# Mutations at a nanobody interface with an ATP-cone domain

The target was an ATP-cone domain-containing protein from Eubacteriales, possibly one domain of a longer sequence. ATP-cone domains are best known as nucleotide-binding regulatory modules of ribonucleotide reductases. The binder was a nanobody, and both chains are numbered sequentially from their first residue.

Target sequence: MIQVIQRDGEITDFTLTKISDAIMRAFLATDRRDGHDEADLLALRVTADFQERITEEGVLASDIQESVRRVLLQAGYEEAARAYIGG

Starting nanobody sequence: QVQLVESGGGLVQAGGSLRLSCAASGSTVSTVVTGWYRQAPGKQRELVATITPLGNAFYADSVKGRFTISRDNAKNTVYLQMNSLKPEDTAVYYCRHLVDAYGIENEYWGQGTQVTVSS

Backbone model:
């Protein structure tokens, strides 16, 4: 089970649902109401993007957030990347 | 040409177990991200598990603690071990590859395998 190390040091469990929901919220904030399948695809890409930063202790929340922003930018979703609010 | 063939579905009682297989040809499972998705009748498809090239596994809240994704590189196959099955797990299960993070995006879906969990 992969752990997320939050900015305040709190340890939480990683969940794919949280990533896809956050991307979907960024899409909704930029008027993309039918982006559910795309958000799930991008969540898959996000796991590949931060995989090298996972340690035995877990992964930093900041690294996940940077991966989400990077994936959104690479896929051409610049407005969604700016609207993205990590957890 | 990449082909993905899902198998291992069936009818099982609640609390039971099944193991799904995603056999790949034309790609190498150790170099791609593989996701398992499911779609129940009348519902949107949902991503339930992923495994990365480095072997890291991730799960949706709905299946965490009950499902395990794994990979056998020699058989070029990705598995989904599903334990403690509930009627809510009833769906067609699909595997999907992402071959390239930056280049041509190759979306590959299998035909799916039906899982039916009876109460």
């Amino acid at each position: 089970m992969i752990q997320v190390i939050q900015r305040d040091g709190e340890i939480t469990d990683f969940t794919l649902t949280k990533i896809s929901d956050a991307i979907m919220r960024a899409f909704l904030a930029t008027d993309r109401r039918d982006g559910h399948d795309e958000a799930d695809l991008l969540a898959l890409r996000v796991t590949a993007d931060f995989q090298e930063r996972i340690t035995e202790e877990g992964v930093l929340a900041s690294d996940i957030q940077e991966s989400v922003r990077r994936v959104l930018l690479q896929a051409g979703y610049e407005e969604a990347a700016r609207a993205y609010i990590g957890g | 040409q990449v082909q993905l063939v899902e198998s291992g579905g069936g009818l099982v009682q609640a609390g039971g177990s099944l193991r799904l297989s995603c056999a790949a040809s034309g790609s190498t499972v150790s170099t791609v991200v593989t996701g398992w998705y499911r779609q129940a009748p009348g519902k949107q498809r949902e991503l339930v598990a992923t495994i990365t090239p480095l072997g890291n596994a991730f799960y949706a809240d709905s299946v965490k603690g009950r499902f395990t994704i794994s990979r056998d590189n020699a058989k070029n196959t990705v598995y989904l071990q599903m334990n403690s099955l509930k009627p809510e797990d009833t769906a067609v299960y699909y595997c999907r590859h992402l071959v390239d993070a930056y280049g041509i995006e190759n979306e590959y879906w299998g035909q799916g395998t039906q899982v039916t969990v009876s109460s």

The site posed a mixed chemical problem. Its centre was greasy, built from target residues such as Leu16, Leu41, Leu44, Ala48 and Phe50, with Ile2 and Ile54 at one side. Around these lay polar and charged groups, including target Asp13, Asp40, Arg45, Gln51 and Glu52. A binder had to cover the greasy part without stranding polar groups against it, and still satisfy the charged surroundings. In the starting nanobody, Phe58 covered much of the nonpolar surface, Lys64 formed a salt bridge with target Asp13, and Glu105 formed one with target Arg45.

All structures and binding effects described here are computational predictions, not measurements. Each design was compared with the reference, meaning the best design so far.

## Phenylalanine in place of Thr52, valine in place of Tyr59

It seems from the predictions that this double variant bound the target much less strongly than the reference, which stayed unchanged. In the reference, Thr52 lay against target Thr47 and Gln51 and hydrogen-bonded to Gln51, while the backbone of Tyr59 bonded to that of target Leu16. The model gave no reliable placement for the variant, so its new contacts cannot be read. Phenylalanine is far larger than threonine and cannot replace its side-chain hydrogen bond, which may have contributed. The two mutations were not separated.

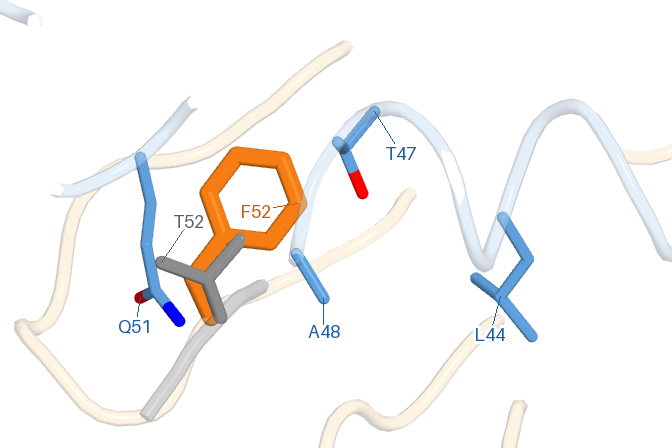
Close-up of phenylalanine in place of Thr52, laid onto the earlier design's pose, with the old side chain in gray, the new one in orange and target Leu44, Thr47, Ala48 and Gln51 in blue. Only one of the repeated predictions is pictured each time, with dashes for its possible hydrogen bonds; some don't hold up in repeat predictions, and the text doesn't count them.

## Phenylalanine in place of Asn56

Prediction for phenylalanine at position 56: a possible affinity gain. The mutation was carried forward into a new reference. Asn56 had touched only target Ile54, whereas Phe56 reached Ile2, Gln51 and Ile54. The likely reason is that a large aromatic side chain suits two isoleucines better than a small polar amide does. The gain came even though Leu98 lost its contact with target Leu41.

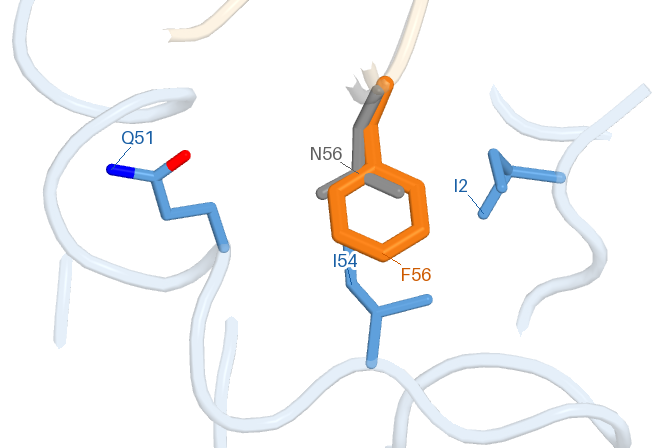
Close-up of phenylalanine in place of Asn56, with target Ile2, Gln51 and Ile54.

## Proline in place of Val33, arginine in place of Tyr59

Set against the reference, this double variant was predicted to be a much weaker binder, and it was not kept. Val33 had rested on target Leu44 and Ala48, a nonpolar pairing, and Tyr59 had supplied its backbone bond to target Leu16. No dependable pose emerged for the variant. Proline restricts the backbone and arginine brings a positive charge; either could have done the damage, and this design cannot say which.

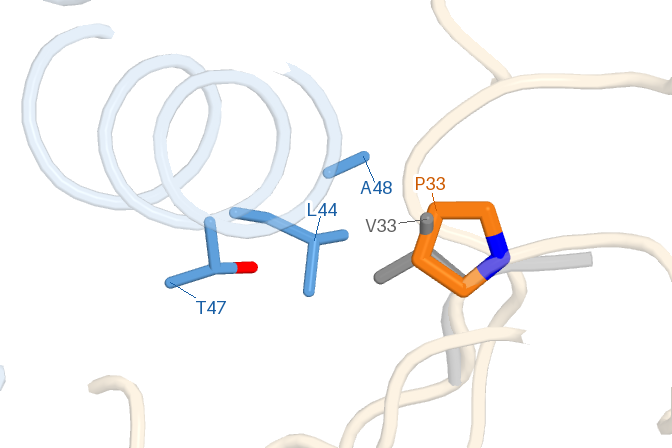
Close-up of proline in place of Val33, laid onto the earlier design's pose, with target Leu44, Thr47 and Ala48.

## Tyrosine in place of Thr34

In summary, tyrosine at position 34 was a predicted setback, plain but not extreme, and the reference stood. Thr34 had made only slight contact with target Leu44, and Tyr34 made no lasting contact with the target at all. The backbone hydrogen bond from Asp61 to target Thr17 also disappeared. The added bulk perhaps found no room at this edge of the interface.

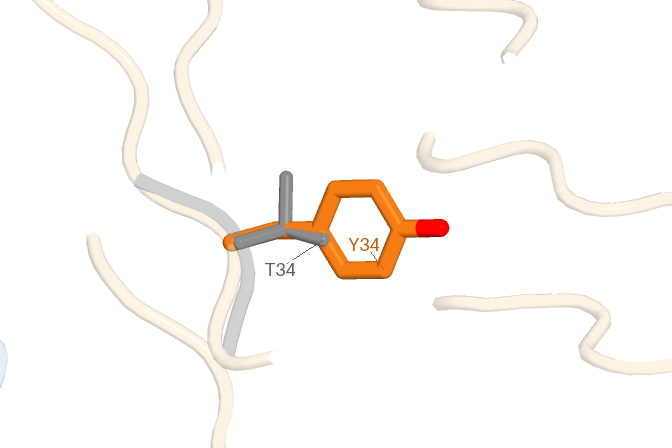
Close-up of tyrosine in place of Thr34, with no target residue close enough to be drawn.

## Isoleucine in place of Thr50

With isoleucine at position 50, predicted affinity for the target held steady, and the reference was retained. Both Thr50 and Ile50 lay against target Leu16 and Leu44. Isoleucine offers more nonpolar surface to these leucines, but other contacts were lost: the backbone hydrogen bonds from Leu47 to target Asp40 and from Asp61 to target Thr17, and the contact of Lys64 with target Thr15. These losses may have offset any benefit.

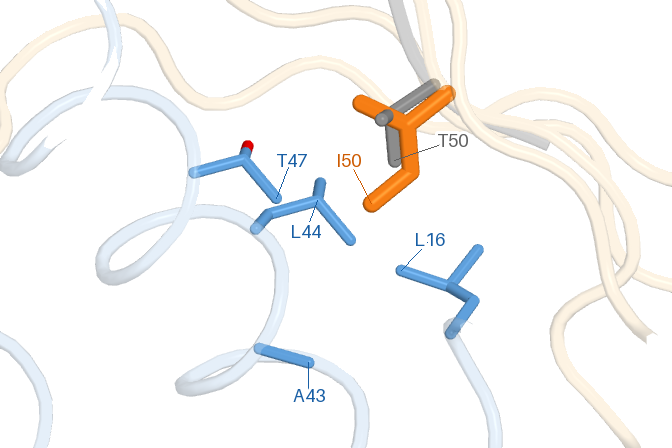
Close-up of isoleucine in place of Thr50, with target Leu16, Ala43, Leu44 and Thr47.

## Asparagine in place of Phe56, phenylalanine in place of Arg96

This pair was predicted to weaken affinity for the target greatly, so the reference kept Phe56 and Arg96. Asn56 still met target Ile2 and Ile54 but lost Gln51. At position 96, contact moved from target Leu41 to Leu44. Glu105 gained a salt bridge with target Arg45 and Tyr37 gained contact with Asp40, yet Val33 lost Ala48 and Leu47 lost its backbone bond to Asp40. The smaller, polar asparagine probably covered the isoleucines less well, though the change at position 96 may share the blame.

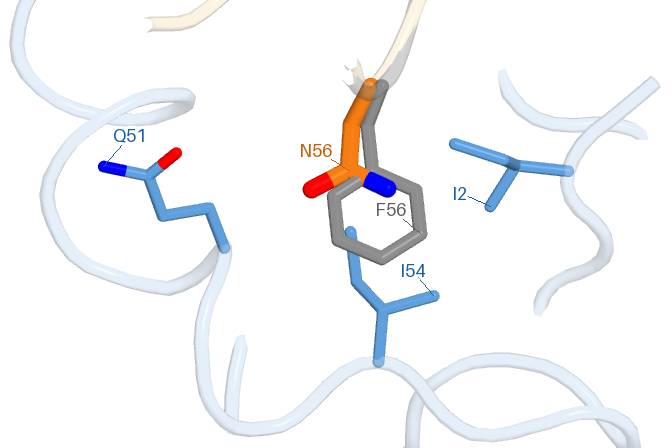
Close-up of asparagine in place of Phe56, with target Ile2, Gln51 and Ile54.

## Isoleucine in place of Thr50, isoleucine in place of Pro53

The double variant seems, by prediction, to have bound much less strongly than the reference, and it was set aside. Ile50 again kept target Leu16 and Leu44. Pro53, which had only brushed target Gln51, became an isoleucine whose backbone hydrogen-bonded to that residue. Against this gain, Lys64 lost its salt bridge with target Asp13, an attraction between opposite charges that may have mattered. Since isoleucine at position 50 alone had been neutral, suspicion falls on position 53 or on the combination.

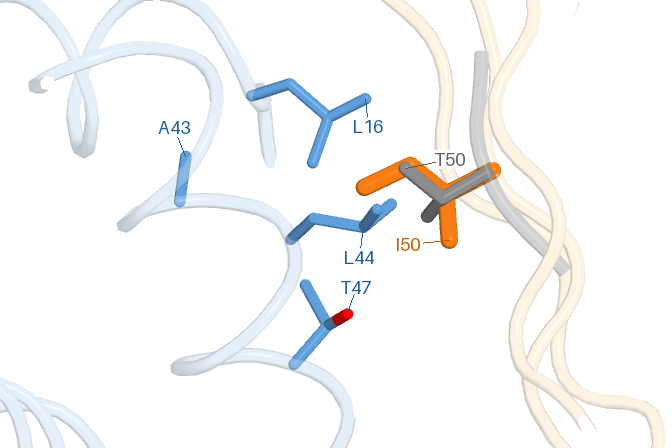
Close-up of isoleucine in place of Thr50, from the design that also changed Pro53, with target Leu16, Ala43, Leu44 and Thr47.

## Aspartate in place of Thr52

Prediction for aspartate at position 52: a possible affinity loss, and a large one. The reference kept Thr52, with its contacts to target Thr47 and Gln51 and its hydrogen bond to Gln51. The variant could not be placed with confidence. Aspartate is close to threonine in size, so its negative charge, set beside uncharged target residues, is the likelier problem.

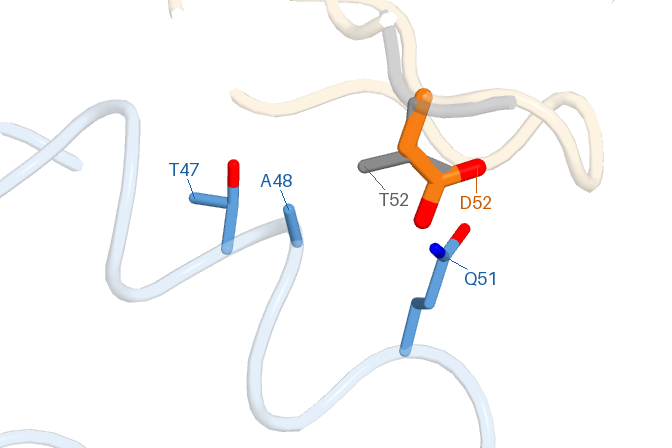
Close-up of aspartate in place of Thr52, laid onto the earlier design's pose, with target Thr47, Ala48 and Gln51.

## Tryptophan in place of Thr50, isoleucine in place of Phe58

Set against the reference, this double variant was predicted to be a far weaker binder, and neither mutation was kept. Thr50 had sat against target Leu16 and Leu44. Phe58 had the broadest contact of all, touching target Ile2, Phe14, Leu16, Thr47, Phe50 and Ile54. The variant's pose was too uncertain to show what replaced these. Tryptophan may have been too bulky for position 50, but this design alone could not separate that from the loss of the phenylalanine ring.

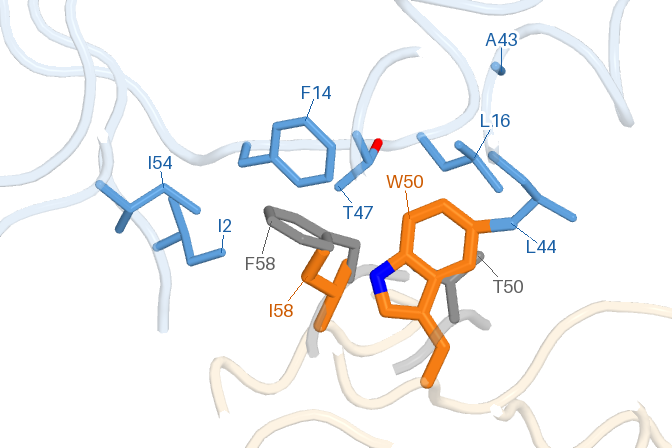
Close-up of isoleucine in place of Phe58 and tryptophan in place of Thr50, with target Ile2, Phe14, Leu16, Ala43, Leu44, Thr47 and Ile54.

## Isoleucine in place of Phe58

In summary, isoleucine at position 58 alone was a predicted setback, milder than when tryptophan accompanied it. The reference kept Phe58. Ile58 held five of the six target contacts, losing only Ile54, and Asp61 gained a hydrogen bond to target Thr15. The smaller, non-aromatic side chain probably filled the greasy surface less completely. The comparison also suggests that tryptophan at position 50 added to the previous loss.

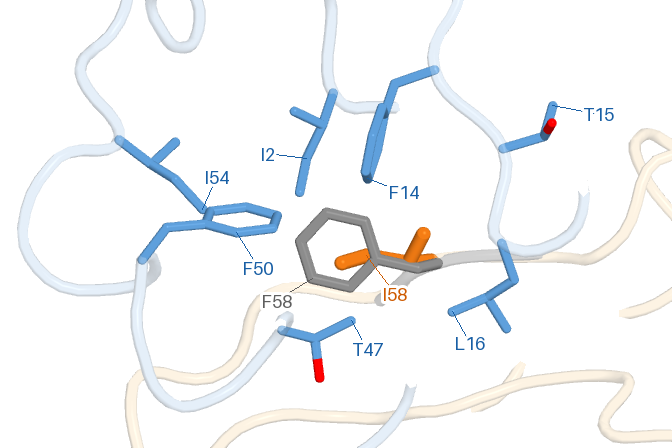
Close-up of isoleucine in place of Phe58, with target Ile2, Phe14, Thr15, Leu16, Thr47, Phe50 and Ile54.

## Tyrosine in place of Phe58, aspartate in place of Gly103

With these two mutations, predicted affinity for the target went down sharply, and the reference was unchanged. Tyrosine keeps an aromatic ring but adds a polar hydroxyl, a possible poor match for the nonpolar residues around Phe58. Gly103 had only grazed target Arg45. Aspartate's negative charge might have been expected to suit that arginine, but no trustworthy pose showed such a contact. The two effects remain entangled.

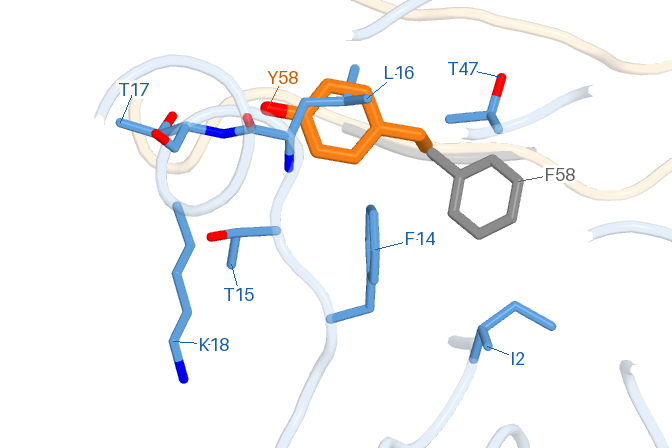
Close-up of tyrosine in place of Phe58, laid onto the earlier design's pose, with target Ile2, Phe14, Thr15, Leu16, Thr17, Lys18 and Thr47.

## Asparagine in place of Gly35

Asparagine at position 35 was predicted to weaken affinity for the target greatly, so Gly35 stayed in the reference. The glycine had made only marginal contact with target Leu44. The variant's binding pose was unresolved. Asparagine adds both bulk and polarity where glycine has no side chain, and next to a leucine neither is likely to help.

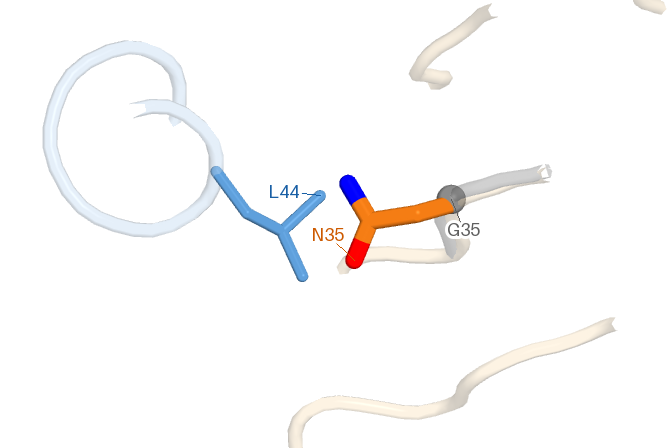
Close-up of asparagine in place of Gly35, laid onto the earlier design's pose, with target Leu44.

## Leucine in place of Ile104

It seems, by prediction, that the leucine variant bound the target more strongly than the reference, and Leu104 was carried forward. The contacts do not explain why. Ile104 had rested on target Leu41, whereas Leu104 kept no steady contact with the target. The two side chains are equally nonpolar and differ only in shape, so any benefit may be indirect.

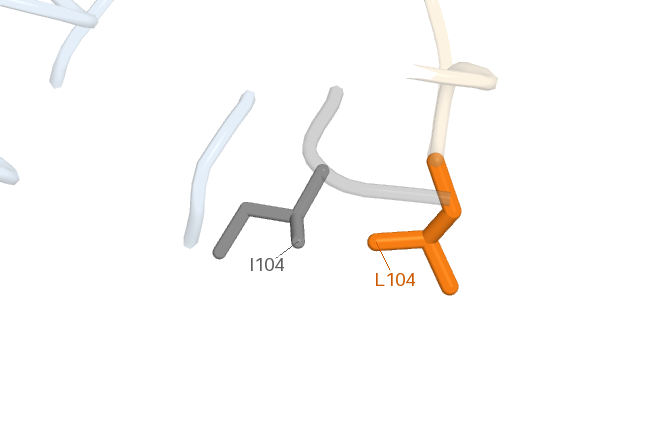
Close-up of leucine in place of Ile104, with the old binder laid onto the new pose and no target residue close enough to be drawn.

## Glutamate in place of Thr50, serine in place of Pro53

Prediction for this pair: a possible affinity loss, again large, with the reference left as it was. Thr50 now touched target Leu16, Leu44 and Thr47, while Pro53 made fleeting contact with Gln51. No credible arrangement was found for the variant. Glutamate would bring a negative charge towards two leucines, a probable mismatch, but the serine was not tested separately.

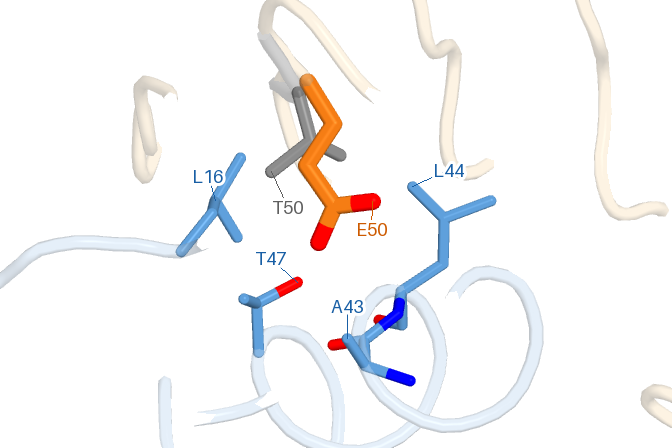
Close-up of glutamate in place of Thr50, laid onto the earlier design's pose, with target Leu16, Ala43, Leu44 and Thr47.

## Proline in place of Val99

Set against the reference, the proline variant was predicted to be a much weaker binder, and Val99 was retained. Neither residue made lasting contact with the target, so the interface itself offers no explanation. Proline's rigidity may have disturbed the loop that carries it.

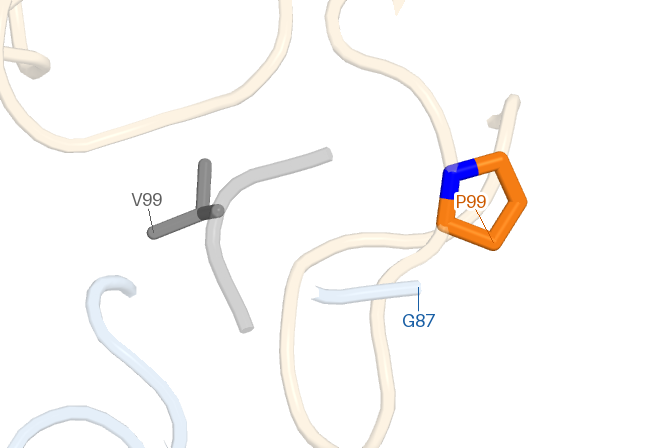
Close-up of proline in place of Val99, with the old binder laid onto the new pose and target Gly87.

## Valine in place of Thr52, glycine in place of Tyr59

In summary, this pair was a predicted improvement, and both mutations entered the new reference. Val52 kept target Thr47 and Gln51 and added Ala48, although the hydrogen bond to Gln51 was lost. Gly59 preserved the backbone-to-backbone bond with target Leu16, which does not need a particular side chain. Phe58 also gained contact with target Ile54. Valine's compact nonpolar side chain plausibly suits Ala48, but the gain belongs to the pair.

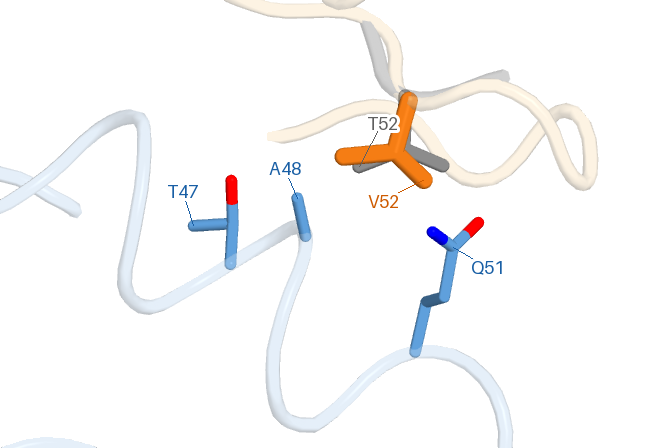
Close-up of valine in place of Thr52, with target Thr47, Ala48 and Gln51.

## Asparagine in place of Phe56, tyrosine in place of Gly59

With this pair, predicted affinity for the target fell heavily, and the reference kept Phe56 and Gly59. Asn56 retained target Ile54 but lost Gln51. Tyr59 kept the backbone bond to Leu16. Val33 regained Ala48 and Lys64 touched Thr15, while Val52 lost Ala48 and Asp61 lost its contacts with Thr15 and Thr17. Loss of the large aromatic side chain at position 56 is the likelier cause, though not an isolated one.

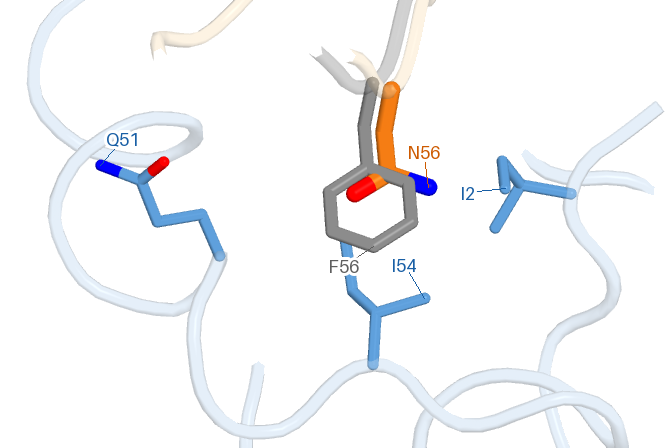
Close-up of asparagine in place of Phe56, with target Ile2, Gln51 and Ile54.

## Tyrosine in place of Gly59, threonine in place of Glu107

This pair was predicted to improve affinity for the target, and both mutations were carried forward. Tyr59 again kept the backbone bond to target Leu16. Glu107 had made no steady contact, and Thr107 made only a passing one with Leu41, while Leu98 lost that same leucine. These small shifts do not account for the gain, nor do they show which mutation supplied it.

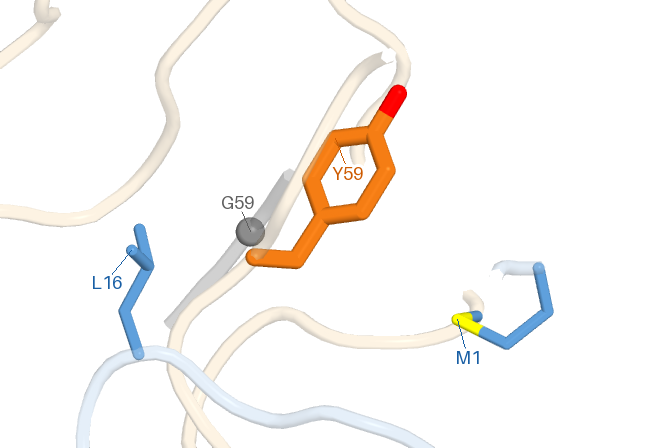
Close-up of tyrosine in place of Gly59, with target Met1 and Leu16.

## The final design

The last reference was the best design overall, predicted to bind far more strongly than the starting nanobody. It differed from the start by Phe56, Leu104, Val52 and Thr107; position 59 had returned to tyrosine.

Final nanobody sequence: QVQLVESGGGLVQAGGSLRLSCAASGSTVSTVVTGWYRQAPGKQRELVATIVPLGFAFYADSVKGRFTISRDNAKNTVYLQMNSLKPEDTAVYYCRHLVDAYGLENTYWGQGTQVTVSS

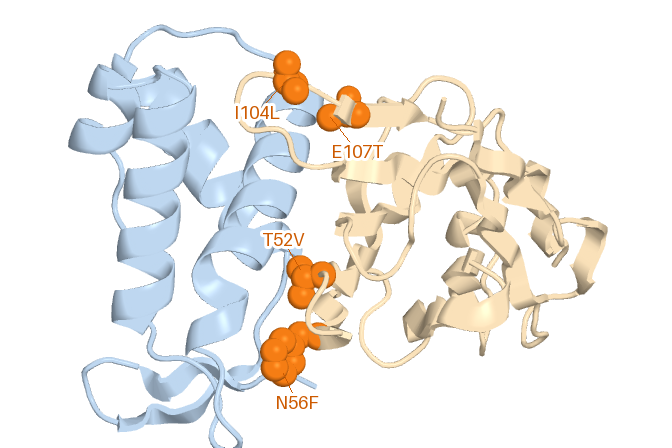
The whole final complex, with the target in pale blue, the binder in pale orange and the side chains that differ from the start as orange spheres.

## What this target wants from a binder

The predictions favor large aromatic side chains at binder positions 56 and 58, facing the nonpolar surface around target Ile2, Phe14, Leu16, Phe50 and Ile54. Phenylalanine at 56 helped on its own, and both designs that returned asparagine there fared far worse, though each carried a second mutation. At 58, isoleucine alone was worse, and tyrosine failed in company with another change.

Positions 50 and 52 favor compact, uncharged side chains. Threonine and isoleucine were equivalent at 50, while tryptophan and glutamate appeared only in losing pairs. At 52, valine was part of a gain, aspartate alone was strongly unfavorable, and phenylalanine failed in a pair. Positions 34 and 35 favor staying small.

Position 59 contributes mainly through its backbone bond to target Leu16. Tyrosine and glycine both kept it, and the best side chain there is unsettled. Leu47, Asp61 and Lys64 were never mutated, but their contacts in the final model, including the salt bridge from Lys64 to target Asp13, argue for preserving them.

Finally, contact counts are an incomplete guide. Leucine at 104 helped without steady target contact, and proline at 99 hurt without one. The predictions favor avoiding proline at 99, buried charge at 52 and bulk at 34.